The binder covered a patch near the C-terminal end of its target, an alanine racemase N-terminal domain-containing protein from Eubacteriales. That surface comprised a β-strand, the short helical stretches on either side of it and the neighbouring loops.

Target sequence: MIGHLQRNKVKYIIDKVALIHSVDSIRLAETIEKEAAKHNITANILIEVNVAKEESKFGLMPEELDELIDKIKDFNHIQVKGLMTIAPFVENPETNREIFRSLRKLSVDISNKNVDNVNVSILSMGMTNDYTVAVEEGATMVRVGTGIFGARNYAQV

Starting binder, a 74-residue minibinder: DDDDEEVIAAMLRLFQKMKHLFLKVDELIVIIPDGHVEMYTVTRNGTVTVTIYIYDEDDEDDVREITFTFELEQ

Co-folded model of the target and the binder:
Amino acid sequence: MIGHLQRNKVKYIIDKVALIHSVDSIRLAETIEKEAAKHNITANILIEVNVAKEESKFGLMPEELDELIDKIKDFNHIQVKGLMTIAPFVENPETNREIFRSLRKLSVDISNKNVDNVNVSILSMGMTNDYTVAVEEGATMVRVGTGIFGARNYAQV
Amino acid sequence: DDDDEEVIAAMLRLFQKMKHLFLKVDELIVIIPDGHVEMYTVTRNGTVTVTIYIYDEDDEDDVREITFTFELEQ
């Protein structure tokens, strides 16, 4: 799990809480709930959705989203803060606009369910090559490589 | 901390490229894929505050914080 949940990280993040970005299954959400309960904490998560429906990519299929939300609504140690998707690398960023628009539409659908522990305020989409298009479609969180920290190419295949 | 100065310079170059987006949204969180979390807040005066958390790979409790501000309106 990327990002270990610890009390010290909470001290350093004034307005933010650590986020688990890649929750893509009911089984993973249940595991997170159990671990958070053991530590008497609340885990903040983004649900990763495979909007492009690519078999080789991670993420929950869009049609599975309602079932996941139905399970999570009864959890006491999880807060869903939003949705995430990783779009494919494309030469023309406009090619990914439909993916980003689709994730935003899903976020609206989830918000309309009015589930107490689901407050979709974060739309995490867009990376170095396509973040402008993603922001135009409503992204509130983007992933940009700068090369400062020993660059990791998250778009490599 | 000469390394901090290079981090700040790189982030300023990045945010200069993104400046037009910051004028359109109230908040944009930028994640750098080594576990750093970056955020900014646009105020009524056009001031953006950026906080960068840099985590030690061997000790997640050893966190450096860099905070700086810049103005959007020029």
């Amino acid at each position: 799990m990327i990002g270990h949940l610890q009390r010290n990280k909470v001290k350093y993040i004034i307005d933010k809480v650590a986020l688990i970005h890649s929750v893509d299954s009911i089984r993973l959400a249940e595991t997170i709930e159990k671990e958070a309960a053991k530590h008497n904490i609340t885990a903040n998560i983004l649900i990763e959705v495979n909007v492009a429906k690519e078999e080789s990519k991670f993420g929950l299929m869009p049609e599975e989203l309602d079932e996941l939300i139905d399970k999570i609504k009864d959890f006491n140690h999880i807060q869903v803060k939003g949705l995430m998707t990783i779009a494919p690398f494309v030469e023309n960023p406009e090619t990914n606009r439909e993916i980003f628009r689709s994730l935003r539409k899903l976020s609206v659908d989830i918000s309309n369910k009015n589930v107490d522990n689901v407050n979709v305020s974060i739309l995490s989409m867009g990376m170095t090559n396509d973040y402008t298009v993603a922001v135009e479609e409503g992204a509130t969180m983007v992933r940009v490589g700068t090369g400062i920290f020993g660059a990791r190419n998250y778009a490599q295949v | 901390d000469d390394d901090d100065e290079e981090v700040i310079a790189a982030m300023l170059r990045l945010f200069q490229k993104m400046k037009h987006l910051f004028l359109k949204v109230d908040e944009l969180i930028v994640i750098i894929p080594d576990g750093h979390v970056e955020m900014y807040t646009v105020t009524r005066n056009g001031t953006v505050t950026v906080t960068i958390y840099i985590y030690d790979e061997d000790d997640e409790d050893d966190v450096r914080e860099i905070t700086f501000t810049f103005e959007l309106e020029q």

All structures and outcomes here were computed, so statements about binding reflect predicted interface quality, untested by experiment. Each round altered the incumbent, the best design up to that point, and was compared with it. The first incumbent was the starting binder, which could not be placed on the target with confidence.

Under the round 1 substitution, Leu28 to Tyr in the binder's first strand, predicted affinity went down. Neither version had a dependable binding position, so no contact could be blamed on the larger, aromatic side chain. The starting binder remained the incumbent.

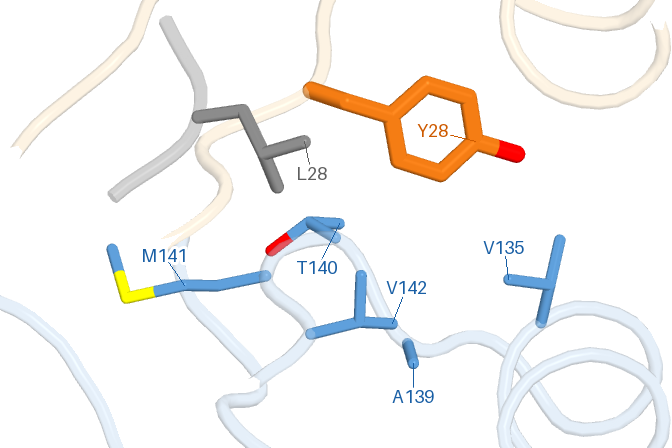
Leu28 to Tyr near target Val135, Thr140 and Met141, with the old side chain gray, the new one orange and target residues blue. Only one of the repeated predictions is pictured each time, with dashes for its possible hydrogen bonds; the text counts only contacts that most of the models share.

With Leu21 to Ala in the helix, Ile32 to Phe in the first strand and Val63 to Leu in the fourth, the modelled association seemed to deteriorate in round 2. Placement stayed uncertain, leaving the cause unknown, and all three were dropped.

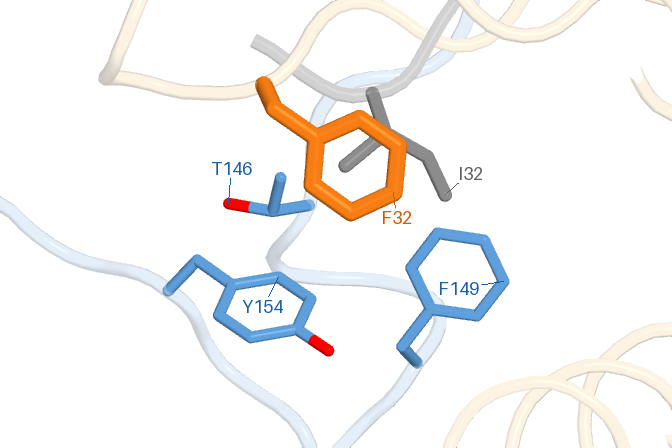
Ile32 to Phe near target Thr146, Phe149 and Tyr154, with the old binder laid onto the new pose.

With Met18 to Leu in place in the helix, the round 3 binder plausibly bound about the same, as predicted against the incumbent. Exchanging one hydrophobic side chain for another left the docking unresolved, and Met18 was retained.

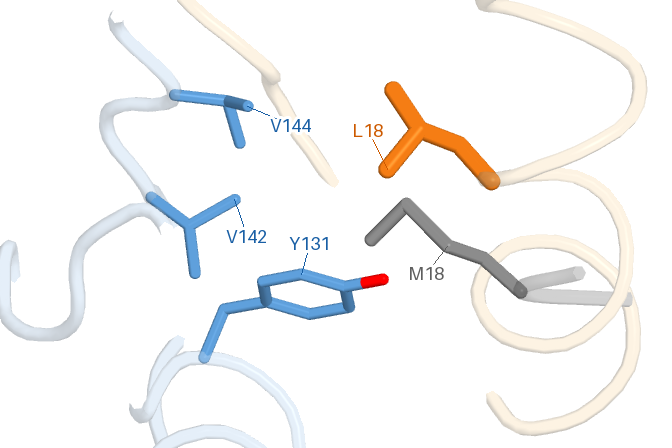
Met18 to Leu near target Tyr131, Val142 and Val144.

Under Glu27 to Asp in the first strand, Tyr55 to Phe in the third and Glu60 to Lys in a loop, computed affinity held roughly steady in round 4. Even with a charge reversal among them, no reliable pose emerged, and the incumbent stood.

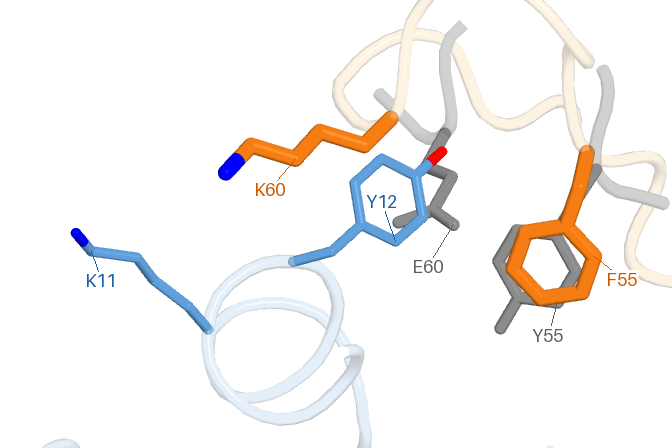
Glu60 to Lys and Tyr55 to Phe, with target Lys11 and Tyr12 drawn and the old binder laid onto the new pose.

With Val7 to Ile, His20 to Leu and Leu21 to His in the helix, plus Ile29 to Gln in the first strand, the predicted association seemed to hold in round 5. Both binders lacked a trustworthy placement, so the tie said little about these positions. None of the four was kept.

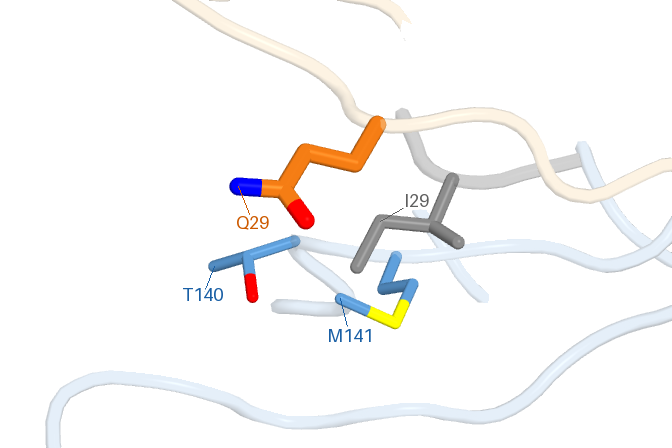
Ile29 to Gln near target Thr140 and Met141, with the old binder laid onto the new pose.

With Gly35 to Leu in place, in the loop after the first strand, the round 6 binder was predicted to bind better. It now took up a definite position, with Leu35 resting against target Thr146 and Phe149. Glycine has no side chain to offer, and leucine probably anchored the loop by covering the phenylalanine ring and the threonine methyl group. This design became the incumbent.

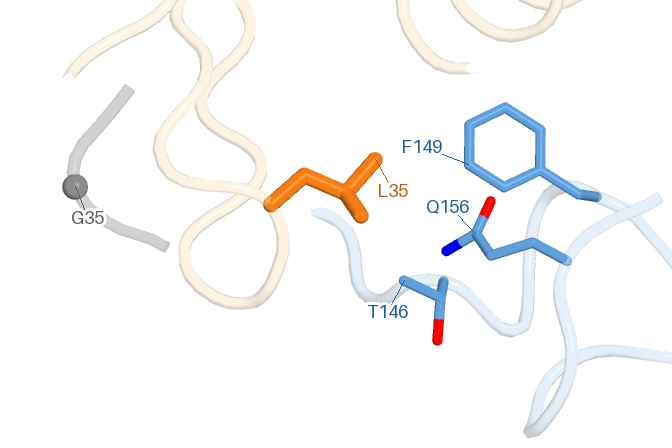
Gly35 to Leu beside target Thr146, Phe149 and Gln156, with the old binder laid onto the new pose.

Under Phe15 to Leu in the helix, expected affinity went up in round 7. Neither side chain made a lasting contact with the target, and binder Lys17 lost its hydrogen bond to the backbone of target Ile148. The contacts therefore did not explain the gain, which may have arisen within the binder's own fold. Leu15 was carried forward.

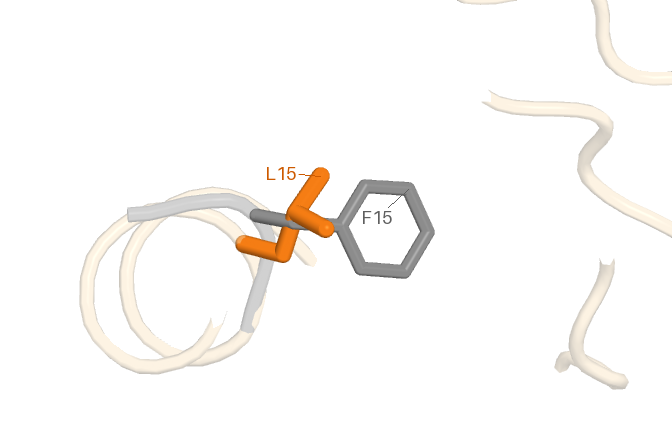
Phe15 to Leu, with no target residue close enough to be drawn.

With Leu23 to Arg in the helix, Glu27 to Gly and Ile29 to Thr in the first strand, and Glu73 to Asn in the tail, the computed association seemed to improve in round 8. Positions 23 and 73 stayed out of steady contact, and position 27 still only grazed target Thr140. Like the isoleucine, Thr29 lay against target Met141 and formed backbone hydrogen bonds with target Thr140 and Val142; both side chains are β-branched and suit a strand. Binder Lys17 regained its hydrogen bond, while binder Asp34 stopped packing against target Thr146. No single substitution could be credited, and all four entered the incumbent.

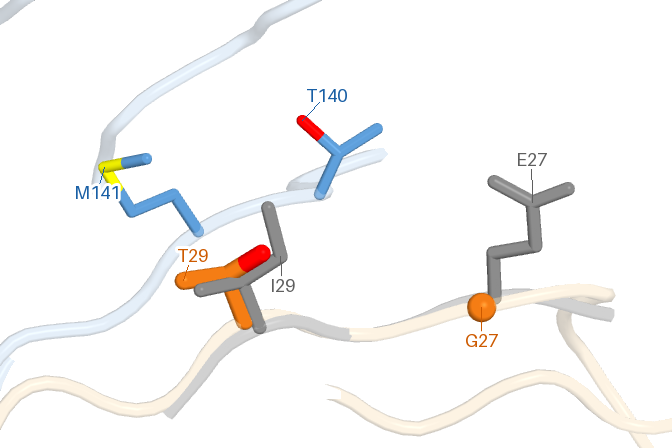
Ile29 to Thr and Glu27 to Gly beside target Thr140 and Met141.

With Arg13 to Lys, Leu14 to Met and Lys17 to Arg in the helix and Ile31 to Met in the first strand, the round 9 model plausibly bound worse. Position 13 lost a faint contact with target Val157. Leu14 had touched target Ile148 and Phe149, but methionine reached only Ile148. Arg17 merely brushed target Tyr131 and Ile148, without the lysine's hydrogen bond. Met31 kept its backbone bonds to target Val142 and Val144 and its packing against Met141 and Arg143, and added target Ile2, while binder Val25 left target Val135. Thinner hydrophobic packing may have outweighed the added contact, though the effects could not be separated. The set was discarded.

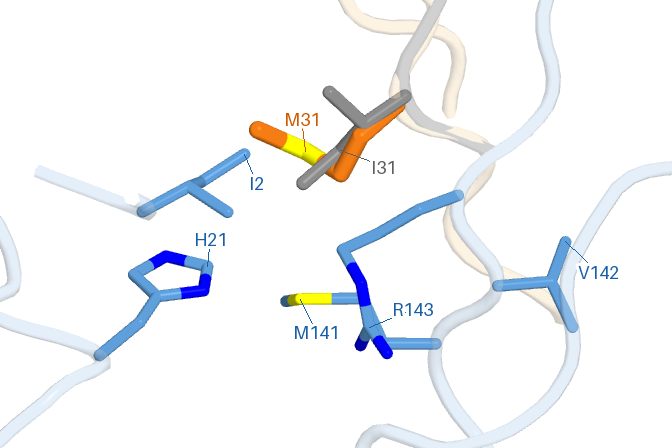
Ile31 to Met among target Ile2, His21, Met141, Val142 and Arg143.

Under Lys24 to Ile in the helix, Ile32 to Val in the first strand and Asp56 to Asn in the third, predicted affinity went up in round 10. Lys24 had leaned on target Glu136 and formed a salt bridge with it, whereas Ile24 only skimmed target Val135 and Glu136. The smaller Val32 largely withdrew from target Val144, and position 56 remained clear of the target. The binder shifted, giving up the Lys17 hydrogen bond while its Asp34 gained packing and a hydrogen bond with target Thr146. That reseating may have repaid the lost contacts, but could not be traced to one substitution. All three were adopted.

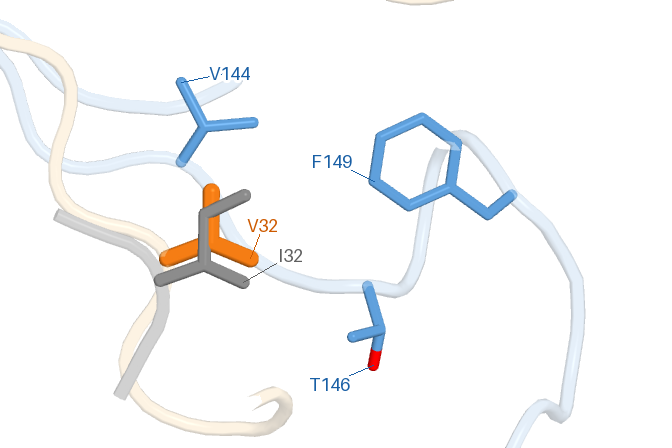
Ile32 to Val near target Val144, Thr146 and Phe149.

With Leu21 to His in the helix, now on its own, the modelled association seemed to deteriorate sharply in round 11. Leucine had spanned target Tyr131, Thr132 and Val135; histidine kept the latter two but lost Tyr131. A polar ring probably suited this largely nonpolar patch poorly, a cost that round 5 may have hidden for want of a defined interface. The Lys17 hydrogen bond returned without rescuing the design, and Leu21 stayed.

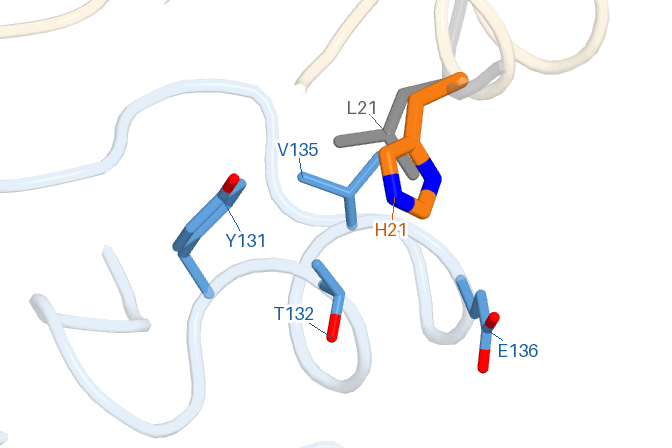
Leu21 to His beside target Tyr131, Thr132, Val135 and Glu136.

With Val25 to Ile in place, in the loop between helix and first strand, the round 12 binder was expected to bind much the same. Isoleucine preserved the contact with target Val135 and also reached Thr140. The extra methyl group apparently fitted but added little, so the incumbent kept valine.

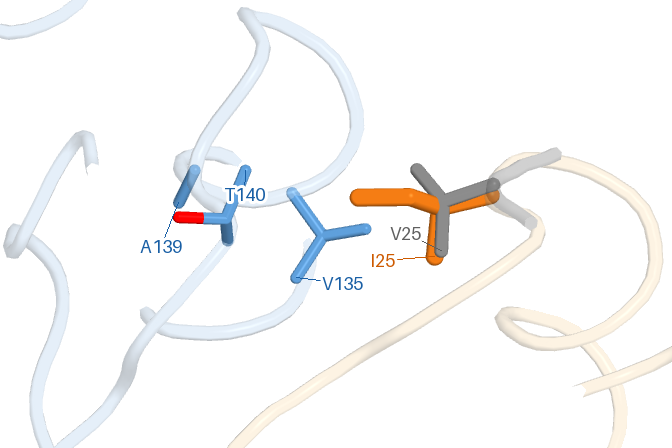
Val25 to Ile beside target Val135, Ala139 and Thr140.

Under Asp4 to Leu, Val7 to Trp and Met18 to Ile, all in the helix, computed affinity fell steeply in round 13. Position 4 still had no steady partner, and Ile18 met target Tyr131 as methionine had. The bulky Trp7 newly reached target Val157, binder Ala10 and Arg13 packed against target Tyr154, and Arg13 also hydrogen-bonded to it. However, binder Asp34 lost both its interactions with target Thr146. Contacts with the target's tail may have been a poor trade for that grip, although no substitution was isolated. The variant was rejected.

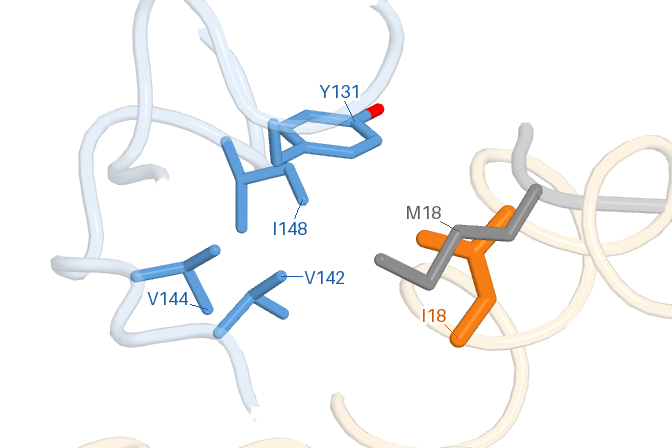
Met18 to Ile near target Tyr131, Val142, Val144 and Ile148.

With Gly27 to Glu in the first strand, Ile54 to Thr in the third and Glu60 to Ile in a loop, the predicted association seemed to deteriorate badly in round 14. The binder could no longer be docked reliably. Previously, Gly27 had only grazed target Thr140, Glu60 had only grazed target Lys16, and Ile54 had no steady contact, so these interactions did not account for the collapse. Glu27 had also been present in earlier, well-placed designs. A disturbed binder fold was one possibility, and the incumbent was unchanged.

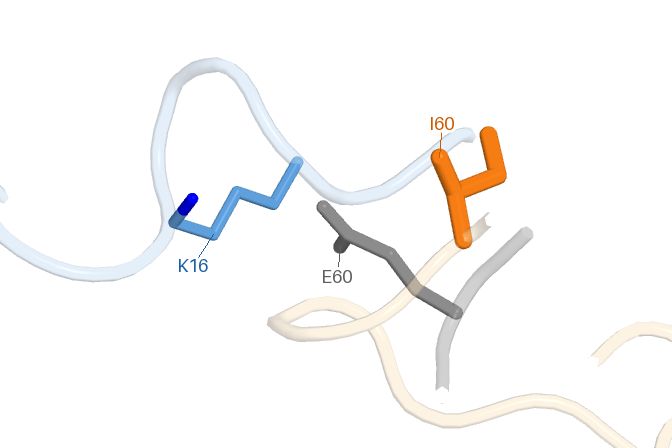
Glu60 to Ile near target Lys16, with the variant laid onto the earlier design's pose.

With Leu21 to Phe in place in the helix, the round 15 binder plausibly bound worse in the prediction. Phenylalanine touched target Tyr131, Thr132 and Val135 just as leucine had, but binder Val25 lost its contact with Val135. The larger ring may have crowded the site. Together with the milder loss here than with histidine, this suggested that both nonpolar character and shape mattered. Leu21 was retained.

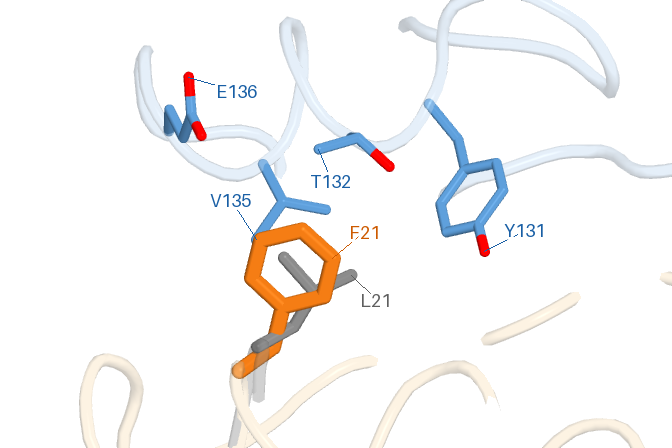
Leu21 to Phe beside target Tyr131, Thr132, Val135 and Glu136.

Under Val7 to Ala and Ile24 to Leu in the helix, Leu28 to Phe in the first strand and Tyr55 to Phe in the third, expected affinity dropped a long way in round 16. Positions 7 and 55 had no steady target contact either way, and Leu24 settled more firmly on target Val135 than isoleucine had. Leu28 had packed against target Val135 and Thr140, but Phe28 kept only a slight touch on Thr140. A poor aromatic fit would agree with the Tyr28 result, although that came without a reliable pose and this one involved other changes. Nothing was carried forward.

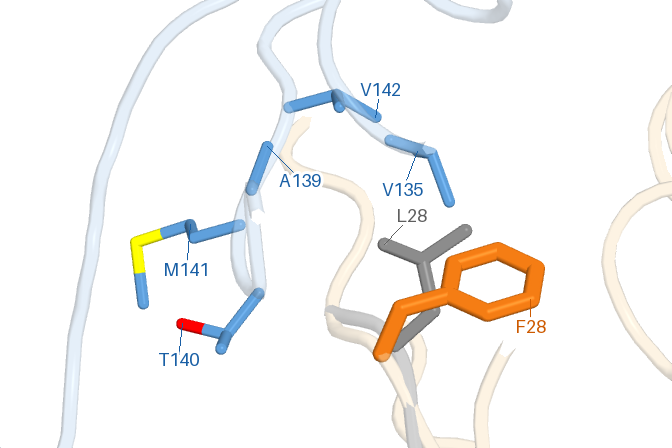
Leu28 to Phe near target Val135, Ala139, Thr140, Met141 and Val142.

The best design overall was the round 10 incumbent, with a confidently modelled interface and far better predicted binding than the start. It carried Phe15 to Leu, Leu23 to Arg, Lys24 to Ile, Glu27 to Gly, Ile29 to Thr, Ile32 to Val, Gly35 to Leu, Asp56 to Asn and Glu73 to Asn.

Final sequence: DDDDEEVIAAMLRLLQKMKHLFRIVDGLTVIVPDLHVEMYTVTRNGTVTVTIYIYNEDDEDDVREITFTFELNQ

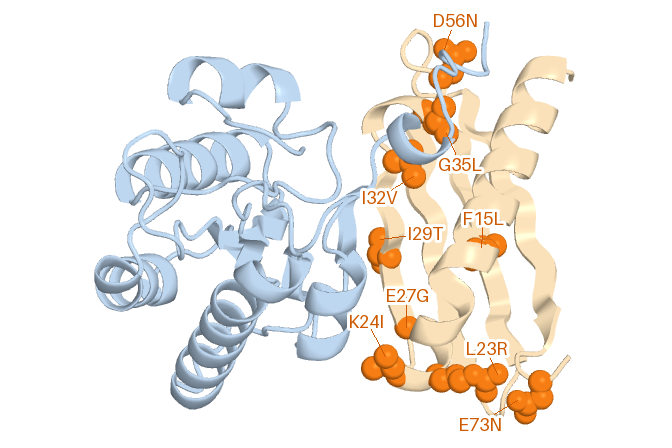
The whole final complex, with the target pale blue, the binder pale orange and side chains that differ from the start as orange spheres.

The predictions favored a binder that paired a strand with the target's and covered the flanking helices with nonpolar side chains. Binder Thr29 and Ile31, both β-branched, supplied backbone hydrogen bonds to target Thr140, Val142 and Val144, with Val30 packed against the two valines. On one flank, binder Met18, Leu21, Val25 and Leu28 covered the target helix bearing Tyr131, Thr132 and Val135. On the other, binder Ala10, Leu14 and Leu35 gathered around target Phe149, Lys17 lay against target Ile148, and Asp34 hydrogen-bonded to target Thr146.

The clearest predicted preferences were leucine over glycine at binder position 35 and leucine at 21, with valine or isoleucine acceptable at 25. The models argued against histidine or phenylalanine at 21 and, less firmly, against aromatic rings at 28 and trading the contact with target Thr146 for the target's tail. They did not require a salt bridge to target Glu136 or a hydrogen bond to the backbone of target Ile148.